# Nanobody design against an XRE-family helix-turn-helix domain

Target, the XRE-family helix-turn-helix domain of a DNA-binding transcriptional regulator from Bacillales: MKDNEKLTFGKLIGRLRRSKQLSQEELAYRSNIHTKTLSDIERDVYYPGVEIFVRIAKKLDISPIELFLLIKEKGILADMEKGTNDDHD

Starting nanobody (VHH): QVQLVESGGGLVQAGGSLRLSCAASGFAVSSHNMYWYRQAPGKEREWVAAIISRGNYAEYADSVKGRFTISRDNAKNTVYLQMNSLKPEDTAVYYCYVFLDILYWGQGTQVTVSA

This is the structural model for those sequences.
Amino acid sequence: MKDNEKLTFGKLIGRLRRSKQLSQEELAYRSNIHTKTLSDIERDVYYPGVEIFVRIAKKLDISPIELFLLIKEKGILADMEKGTNDDHD
Amino acid sequence: QVQLVESGGGLVQAGGSLRLSCAASGFAVSSHNMYWYRQAPGKEREWVAAIISRGNYAEYADSVKGRFTISRDNAKNTVYLQMNSLKPEDTAVYYCYVFLDILYWGQGTQVTVSA
């Protein structure tokens, strides 16, 4: 265990989804998004826009405010503020 | 083993007060955000309050802001929700919860506010 693999936004979403015993296909369907979109989000390819963020939170039975507080607690919000990967900025 | 046990619920008249407790074991409340939510029959759950893992900074839902106060006692490993100026619409089962590796919550405690 070493390696402290940092909890990312995508990994947080995946853990919340699994704790509700939902597949990616089920959560995507309930959130009215394509399964590939959710898969990309969970693999940290990109962050969702605000509307998709809200839909996902609701279908995980958690308010968007709670989800933001979790991403702040786990250091994920700070990563977002820094521009997360260094492709361009 | 992670466990959360809520207590302190009961029947109270509108305008009254209650203090809920959430006793935690298996982790330290000082190290994680701790949250309260509530759910009335037939309604979706509603987040109520959070206390942030550092400091004792708290956030509240608009519906309870100014009336409810979340706090914690790290020595007792317990989180509290002080509820003042209670209204009938505050009637619900109240749960505390935490995200560690997954979400954990307790069995809840019933709060009933009569007119």

The site was largely helical. It combined the target's hydrophobic Leu12, Leu16, Ile65, Leu69 and Leu70 with charged residues such as Glu66, Glu73 and Lys74. Residues are numbered sequentially along each chain, not by an antibody scheme. All structures and binding effects described here were predicted by computer, and none was measured at the bench.

In the starting model, the nanobody's CDR3 placed Phe99 against the target's Leu12, Leu16, Leu70 and Lys74, while Tyr97 hydrogen-bonded to Glu66. From CDR1, Asn33 reached Leu69 and Glu73, and Tyr35 lay on Leu69 and Leu70. The framework contributed Trp47, next to the target's Ile65, and Arg45, which formed a salt bridge with Glu66. Each mutant was built from the best design so far and compared with it.

## The CDR loops and the rim of the site

The nanobody mutant Asn33→Lys/Glu59→Met/Leu103→Ile gave a predicted loss. Asn33 had hydrogen-bonded to the backbone of the target's Leu69 and, through its own backbone, to Glu73. Glu59 had rested on Leu69, and Leu103 on Leu16. The mutant could not be placed reliably on the target. A long lysine may be a poor stand-in for a short amide that bonds to backbone, but the effects of the three substitutions could not be separated.

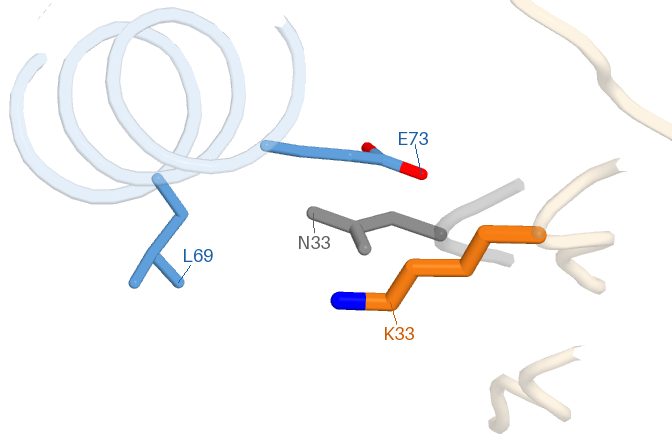
Asn33→Lys beside the target's Leu69 and Glu73, with the old side chain in gray, the new one in orange and target residues in blue. The close-ups each come from a single predicted structure, whose polar contacts are dashed; some don't hold up in repeat predictions, and the text doesn't count them.

Ala50→Val, in CDR2, was predicted to be deleterious. The alanine had only grazed the target's Leu69, and with valine no dependable binding mode emerged. A light contact need not mean spare room, and the branched side chain may have crowded its surroundings. The starting design was retained.

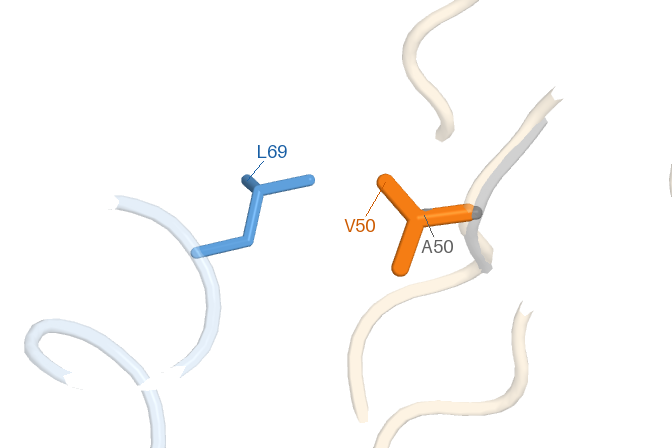
Ala50→Val near the target's Leu69, with the mutant superimposed on the earlier design's pose.

With His32→Tyr/Ile52→Leu/Ile102→Trp, the modelled interface improved, and all three substitutions were carried forward. The clearest change was in CDR3, where Ile102 had made no consistent contact and Trp102 now lay against the target's Arg18 and Ser19. A broad indole ring can cover surface that isoleucine cannot reach. Tyr32 brushed Glu73 and Lys74 as histidine had, and Leu52 added a faint contact with Lys72 to the one with Leu69. Tryptophan was a plausible contributor, but it was not tested alone.

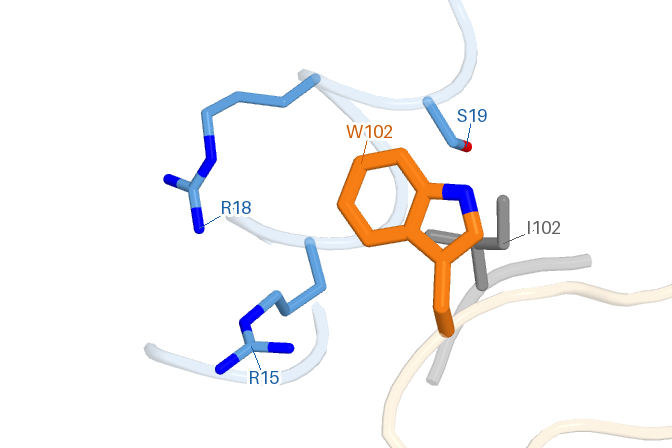
Ile102→Trp with the target's Arg15, Arg18 and Ser19.

Arg54→Asp brought a predicted gain and became the best design so far. The CDR2 arginine had found no lasting partner, whereas the aspartate formed a salt bridge with the target's Lys72. The benefit probably came from offering this lysine an opposite charge in place of a like one.

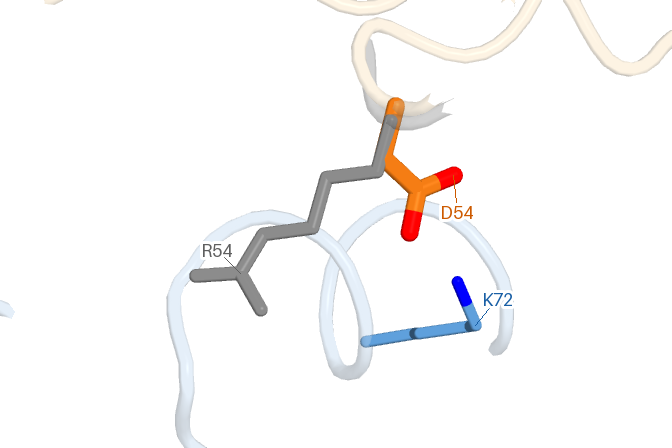
Arg54→Asp and the target's Lys72.

## The Glu66 region and the CDR3 contacts

Tyr35→Ile was inferior by the score and was dropped. The tyrosine had lain across the target's Leu69 and Leu70, while isoleucine contacted Glu66 instead. Nearby polar contacts also disappeared: the nanobody's Arg45 lost its salt bridge to Glu66 and its hydrogen bond to the Asp61 backbone, and Tyr97 lost its bond to Glu66. The shape of residue 35 therefore seemed to affect how its neighbours met the target.

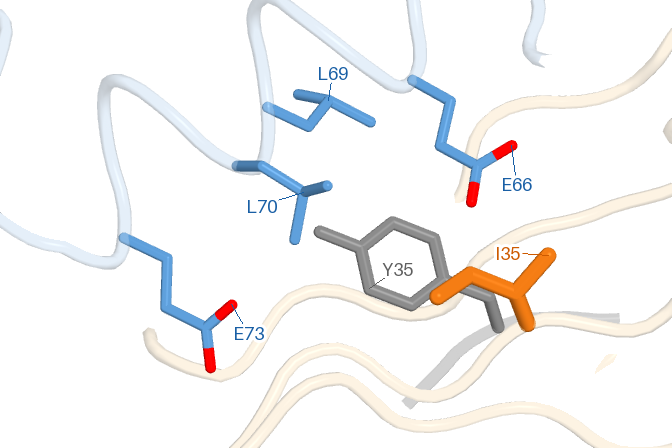
Tyr35→Ile among the target's Glu66, Leu69, Leu70 and Glu73.

Asp101→Leu was predicted to destabilize the complex substantially. The backbone of Asp101 had hydrogen-bonded to the target's Arg15, which leucine merely skimmed, and the adjacent Trp102 lost its packing against Ser19. An unfavorable approach of the nanobody's Arg45 to the target's Lys20 also vanished, without rescuing the mutant. Since the lost bond involved the backbone, aspartate may have acted indirectly, by shaping the loop or by suiting the positive charge nearby.

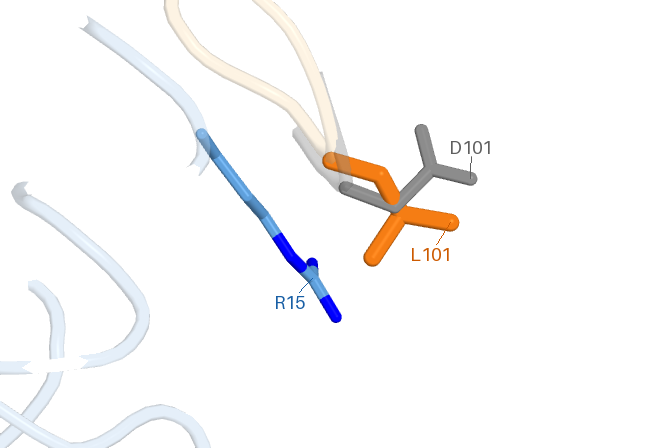
Asp101→Leu next to the target's Arg15.

A large predicted loss followed Phe99→Met. The phenylalanine had nestled among the target's Leu12, Arg15, Leu16, Leu70 and Lys74, with its backbone hydrogen-bonded to Lys74. The methionine mutant had no convincing placement. Hydrophobicity alone was apparently not enough here, perhaps because a flexible chain cannot fill the patch as a flat, rigid ring does.

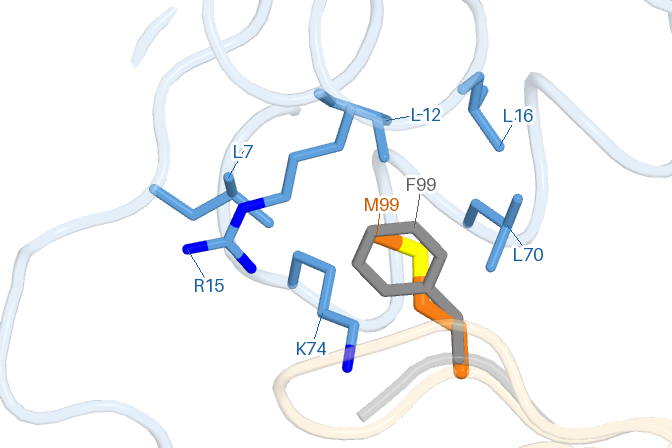
Phe99→Met with the target's Leu7, Leu12, Arg15, Leu16, Leu70 and Lys74.

Tyr97→His was predicted to be strongly beneficial and became the best design so far. Like tyrosine, histidine both packed against the target's Glu66 and hydrogen-bonded to it, so the visible differences lay elsewhere. The framework residue Tyr37 gained contacts with the target's Ile62 and Ser63, including a hydrogen bond to the Ser63 backbone. Meanwhile, Tyr35 left Leu69 and Leu70, and Arg45 gave up its bond to the Asp61 backbone. The smaller ring may have let the nanobody settle differently while keeping Glu66 paired.

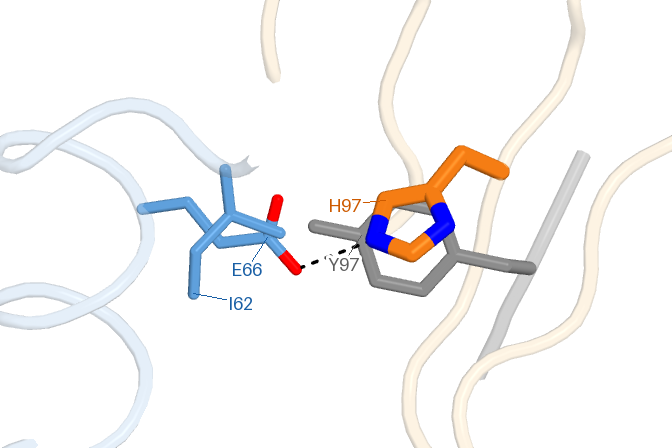
Tyr97→His with the target's Ile62 and Glu66.

The modelled interface deteriorated sharply with Tyr35→Trp. Tyrosine by then rested on the target's Glu66, and tryptophan extended that contact to Ile65 and Leu69. The nanobody's Asn33 gained a hydrogen bond to Glu73, but Leu52 lost its hold on Leu69. These contacts did not readily explain so large a loss. Together with the isoleucine result, it suggested that position 35 needed a particular fit, which extra bulk did not supply.

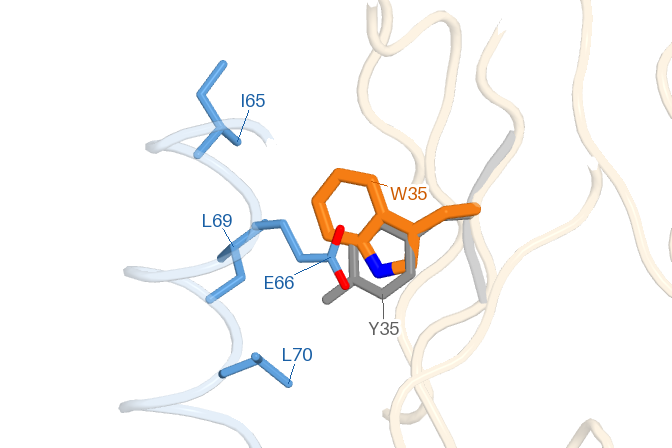
Tyr35→Trp among the target's Ile65, Glu66, Leu69 and Leu70.

Leu103→Pro was predicted to be neutral, and leucine stayed. It had contacted the target's Leu16, Ser19 and Lys20, with a backbone hydrogen bond to Ser19. Proline, which has no backbone NH, kept the packing on Leu16 and Ser19 but lost that bond and the Lys20 contact. Trp102 also lost its hydrogen bond to Ser19. In exchange, Phe99 touched Arg15, and the backbones of Phe99 and Asp101 bonded to Lys74 and Arg15, respectively. The changes along CDR3 appeared to cancel out.

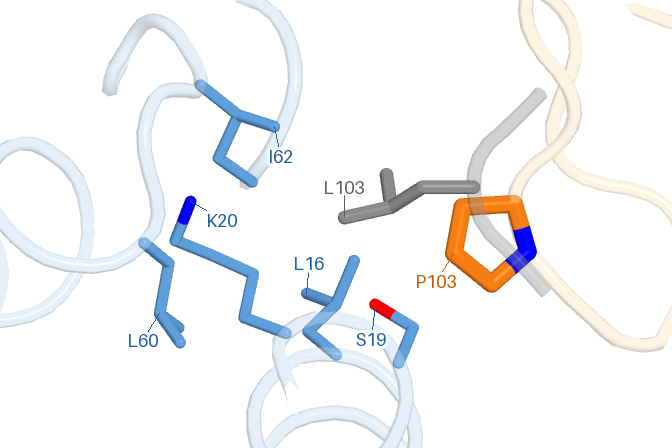
Leu103→Pro with the target's Leu16, Ser19, Lys20, Leu60 and Ile62.

## Around Leu69 and the neighbouring leucine patch

Ala50→Ser/Asp54→Val/His97→Asn was far inferior by the score, and no reliable complex was obtained. Valine could not maintain Asp54's salt bridge to the target's Lys72. Asparagine replaced the ring that had engaged Glu66, and serine put a hydroxyl near Leu69. Two earlier beneficial substitutions had been replaced at once, so the loss could not be assigned to one position.

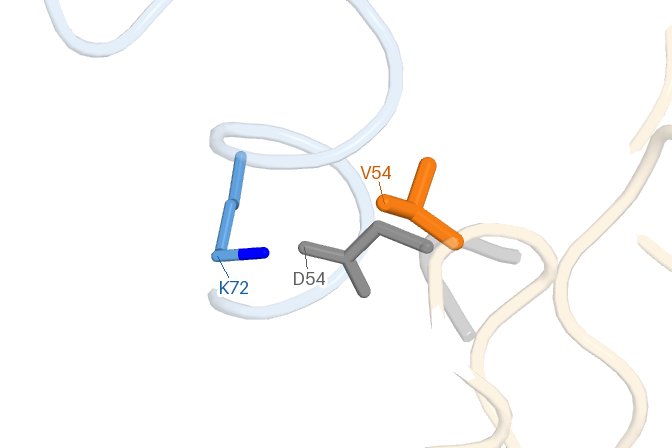
Asp54→Val near the target's Lys72, with the mutant overlaid on the earlier design's pose.

Ala50→Glu was predicted to be severely deleterious. Alanine's slight contact with the target's Leu69 gave way to a model with no trustworthy pose. Glutamate would bring both bulk and charge beside a leucine, not far from the acidic Glu66. Along with the valine mutant, this suggested that position 50 was best kept small.

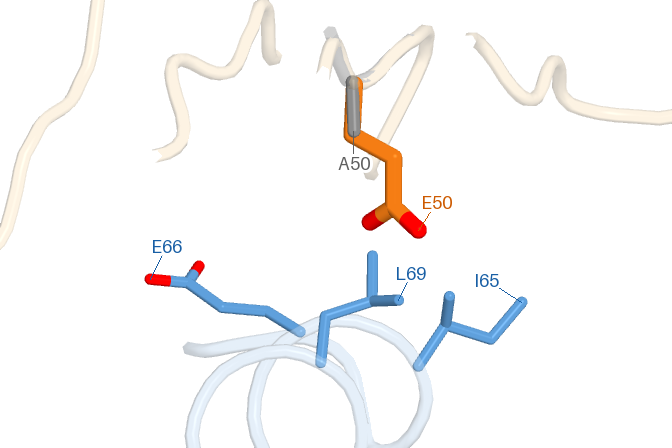
Ala50→Glu near the target's Ile65, Glu66 and Leu69, with the mutant superimposed on the earlier design's pose.

Ser31→Leu/Tyr35→Arg/Phe99→His also produced a large predicted loss. Ser31 had been at the fringe of the target's Glu73, Tyr35 against Glu66, and Phe99 on Leu12, Leu16, Leu70 and Lys74. The mutant's position on the target was uncertain. A polar histidine could be a poor match for the leucine patch, but this combination did not isolate its effect.

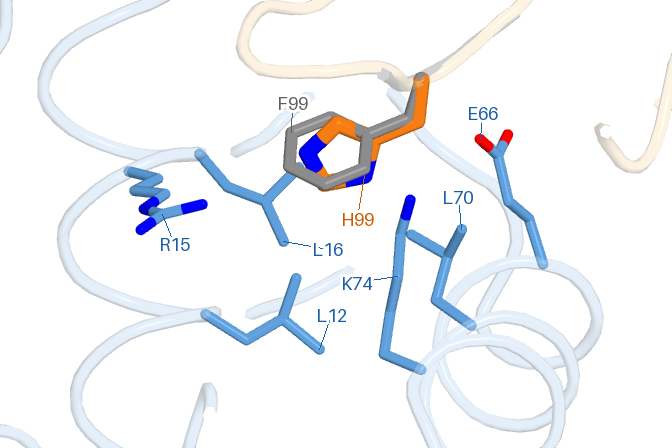
Phe99→His with the target's Leu12, Arg15, Leu16, Glu66, Leu70 and Lys74, with the mutant overlaid on the earlier design's pose.

Tyr35→Arg on its own was predicted to destabilize the complex greatly. Arginine might have been expected to pair with the target's Glu66, which tyrosine had packed against, yet no credible pose resulted. Opposite charge apparently could not make up for the shape of tyrosine. This substitution was thus sufficient for a loss like the preceding one, which left the effects of Leu31 and His99 unknown.

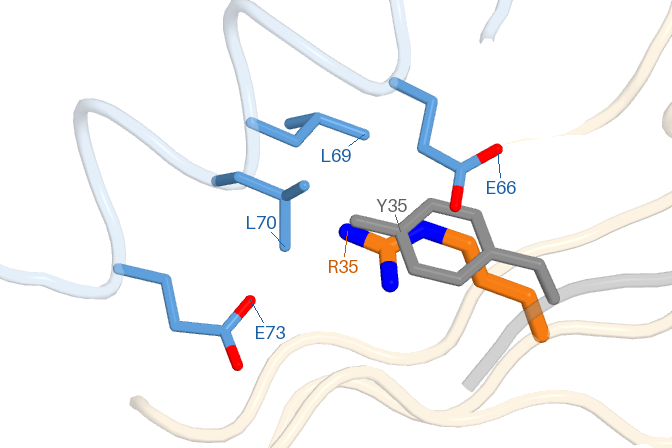
Tyr35→Arg among the target's Glu66, Leu69, Leu70 and Glu73.

Phe99→Tyr left predicted binding essentially unchanged and was not adopted. Tyrosine kept the same contacts with the target's Leu12, Leu16, Leu70 and Lys74. The shared six-membered ring appeared to do the work, while the added hydroxyl was tolerated without gaining a bond to the target.

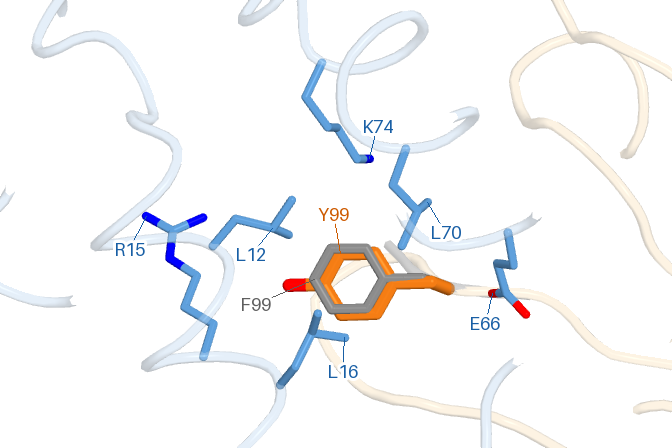
Phe99→Tyr with the target's Leu12, Arg15, Leu16, Glu66, Leu70 and Lys74.

Ser53→Val scored about level with the best design so far, so serine remained. It had made only glancing contact with the target's Glu73, and valine made no consistent contact at all. The nanobody's Asn33 picked up a hydrogen bond to Glu73, with no net predicted benefit. This CDR2 position seemed peripheral to the interface.

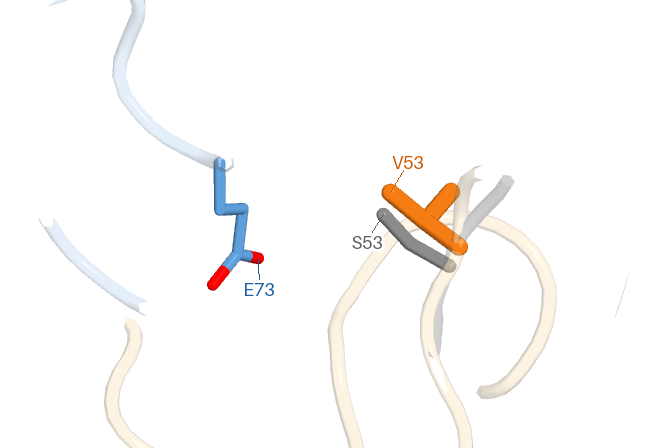
Ser53→Val near the target's Glu73.

Phe99→Val led to a predicted loss. Valine still touched the target's Leu16 and Leu70 and formed a backbone hydrogen bond to Lys74, but it no longer packed against Leu12 or Lys74. The neighbouring Leu100 lost its own backbone bond to Lys74. Valine was probably too short to span the patch as the phenylalanine and tyrosine rings had. The contacts did not show why it kept a pose when methionine, in an earlier background, had not.

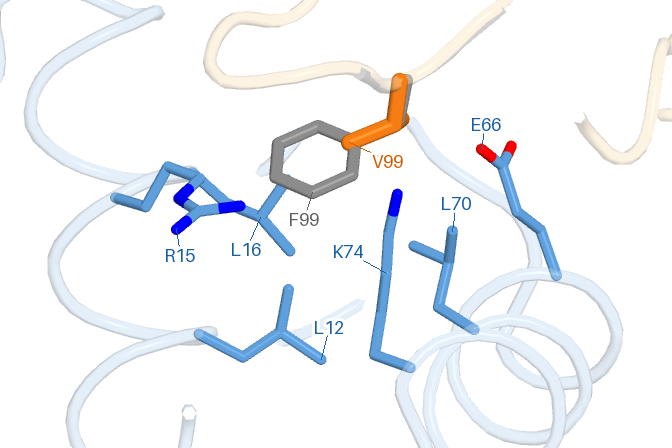
Phe99→Val with the target's Leu12, Arg15, Leu16, Glu66, Leu70 and Lys74.

## The assembled interface

The best design overall carried His32→Tyr/Ile52→Leu/Arg54→Asp/Tyr97→His/Ile102→Trp. It was far superior to the starting nanobody by the score, and its interface was predicted with confidence.

Final nanobody: QVQLVESGGGLVQAGGSLRLSCAASGFAVSSYNMYWYRQAPGKEREWVAAILSDGNYAEYADSVKGRFTISRDNAKNTVYLQMNSLKPEDTAVYYCHVFLDWLYWGQGTQVTVSA

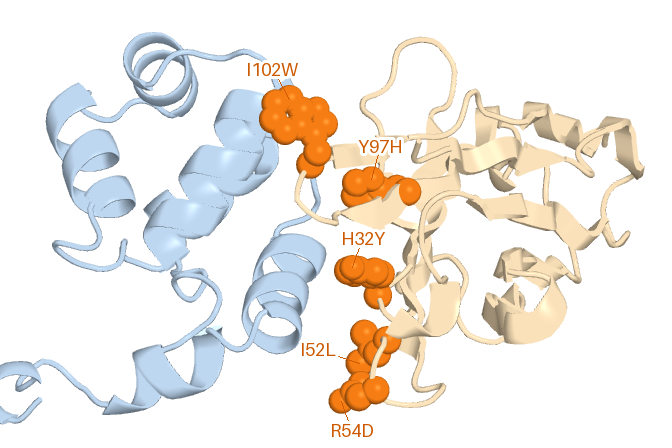
The whole final complex, with the target in pale blue, the nanobody in pale orange and the side chains that differ from the start as orange spheres.

## What the target wants from a binder

The predictions favored a six-membered aromatic ring at nanobody position 99, either phenylalanine or tyrosine, to cover the target's Leu12, Leu16, Leu70 and Lys74. At Glu66, they preferred the compact, hydrogen-bonding His97 to tyrosine, with Tyr35 alongside. The framework completed this region, with Tyr37 bonding to Glu66 and the Ser63 backbone and Trp47 resting on Ser63 and Ile65.

Around this core, the models favored an acidic residue at position 54 to pair with the target's Lys72, and they retained Asn33 against Leu69 and Glu73. Leu52 covered Leu69 and Trp102 covered Arg18 and Ser19, although their benefit was seen only jointly with Tyr32. Position 103 accepted leucine or proline against Leu16 and Ser19, and position 53 accepted serine or valine.

The predictions argued against methionine or valine at position 99, isoleucine, tryptophan or arginine at 35, valine or glutamate in place of the small Ala50, and leucine in place of Asp101. Across the site, they favored side chains that fitted their surroundings over those that simply added bulk or hydrophobic surface.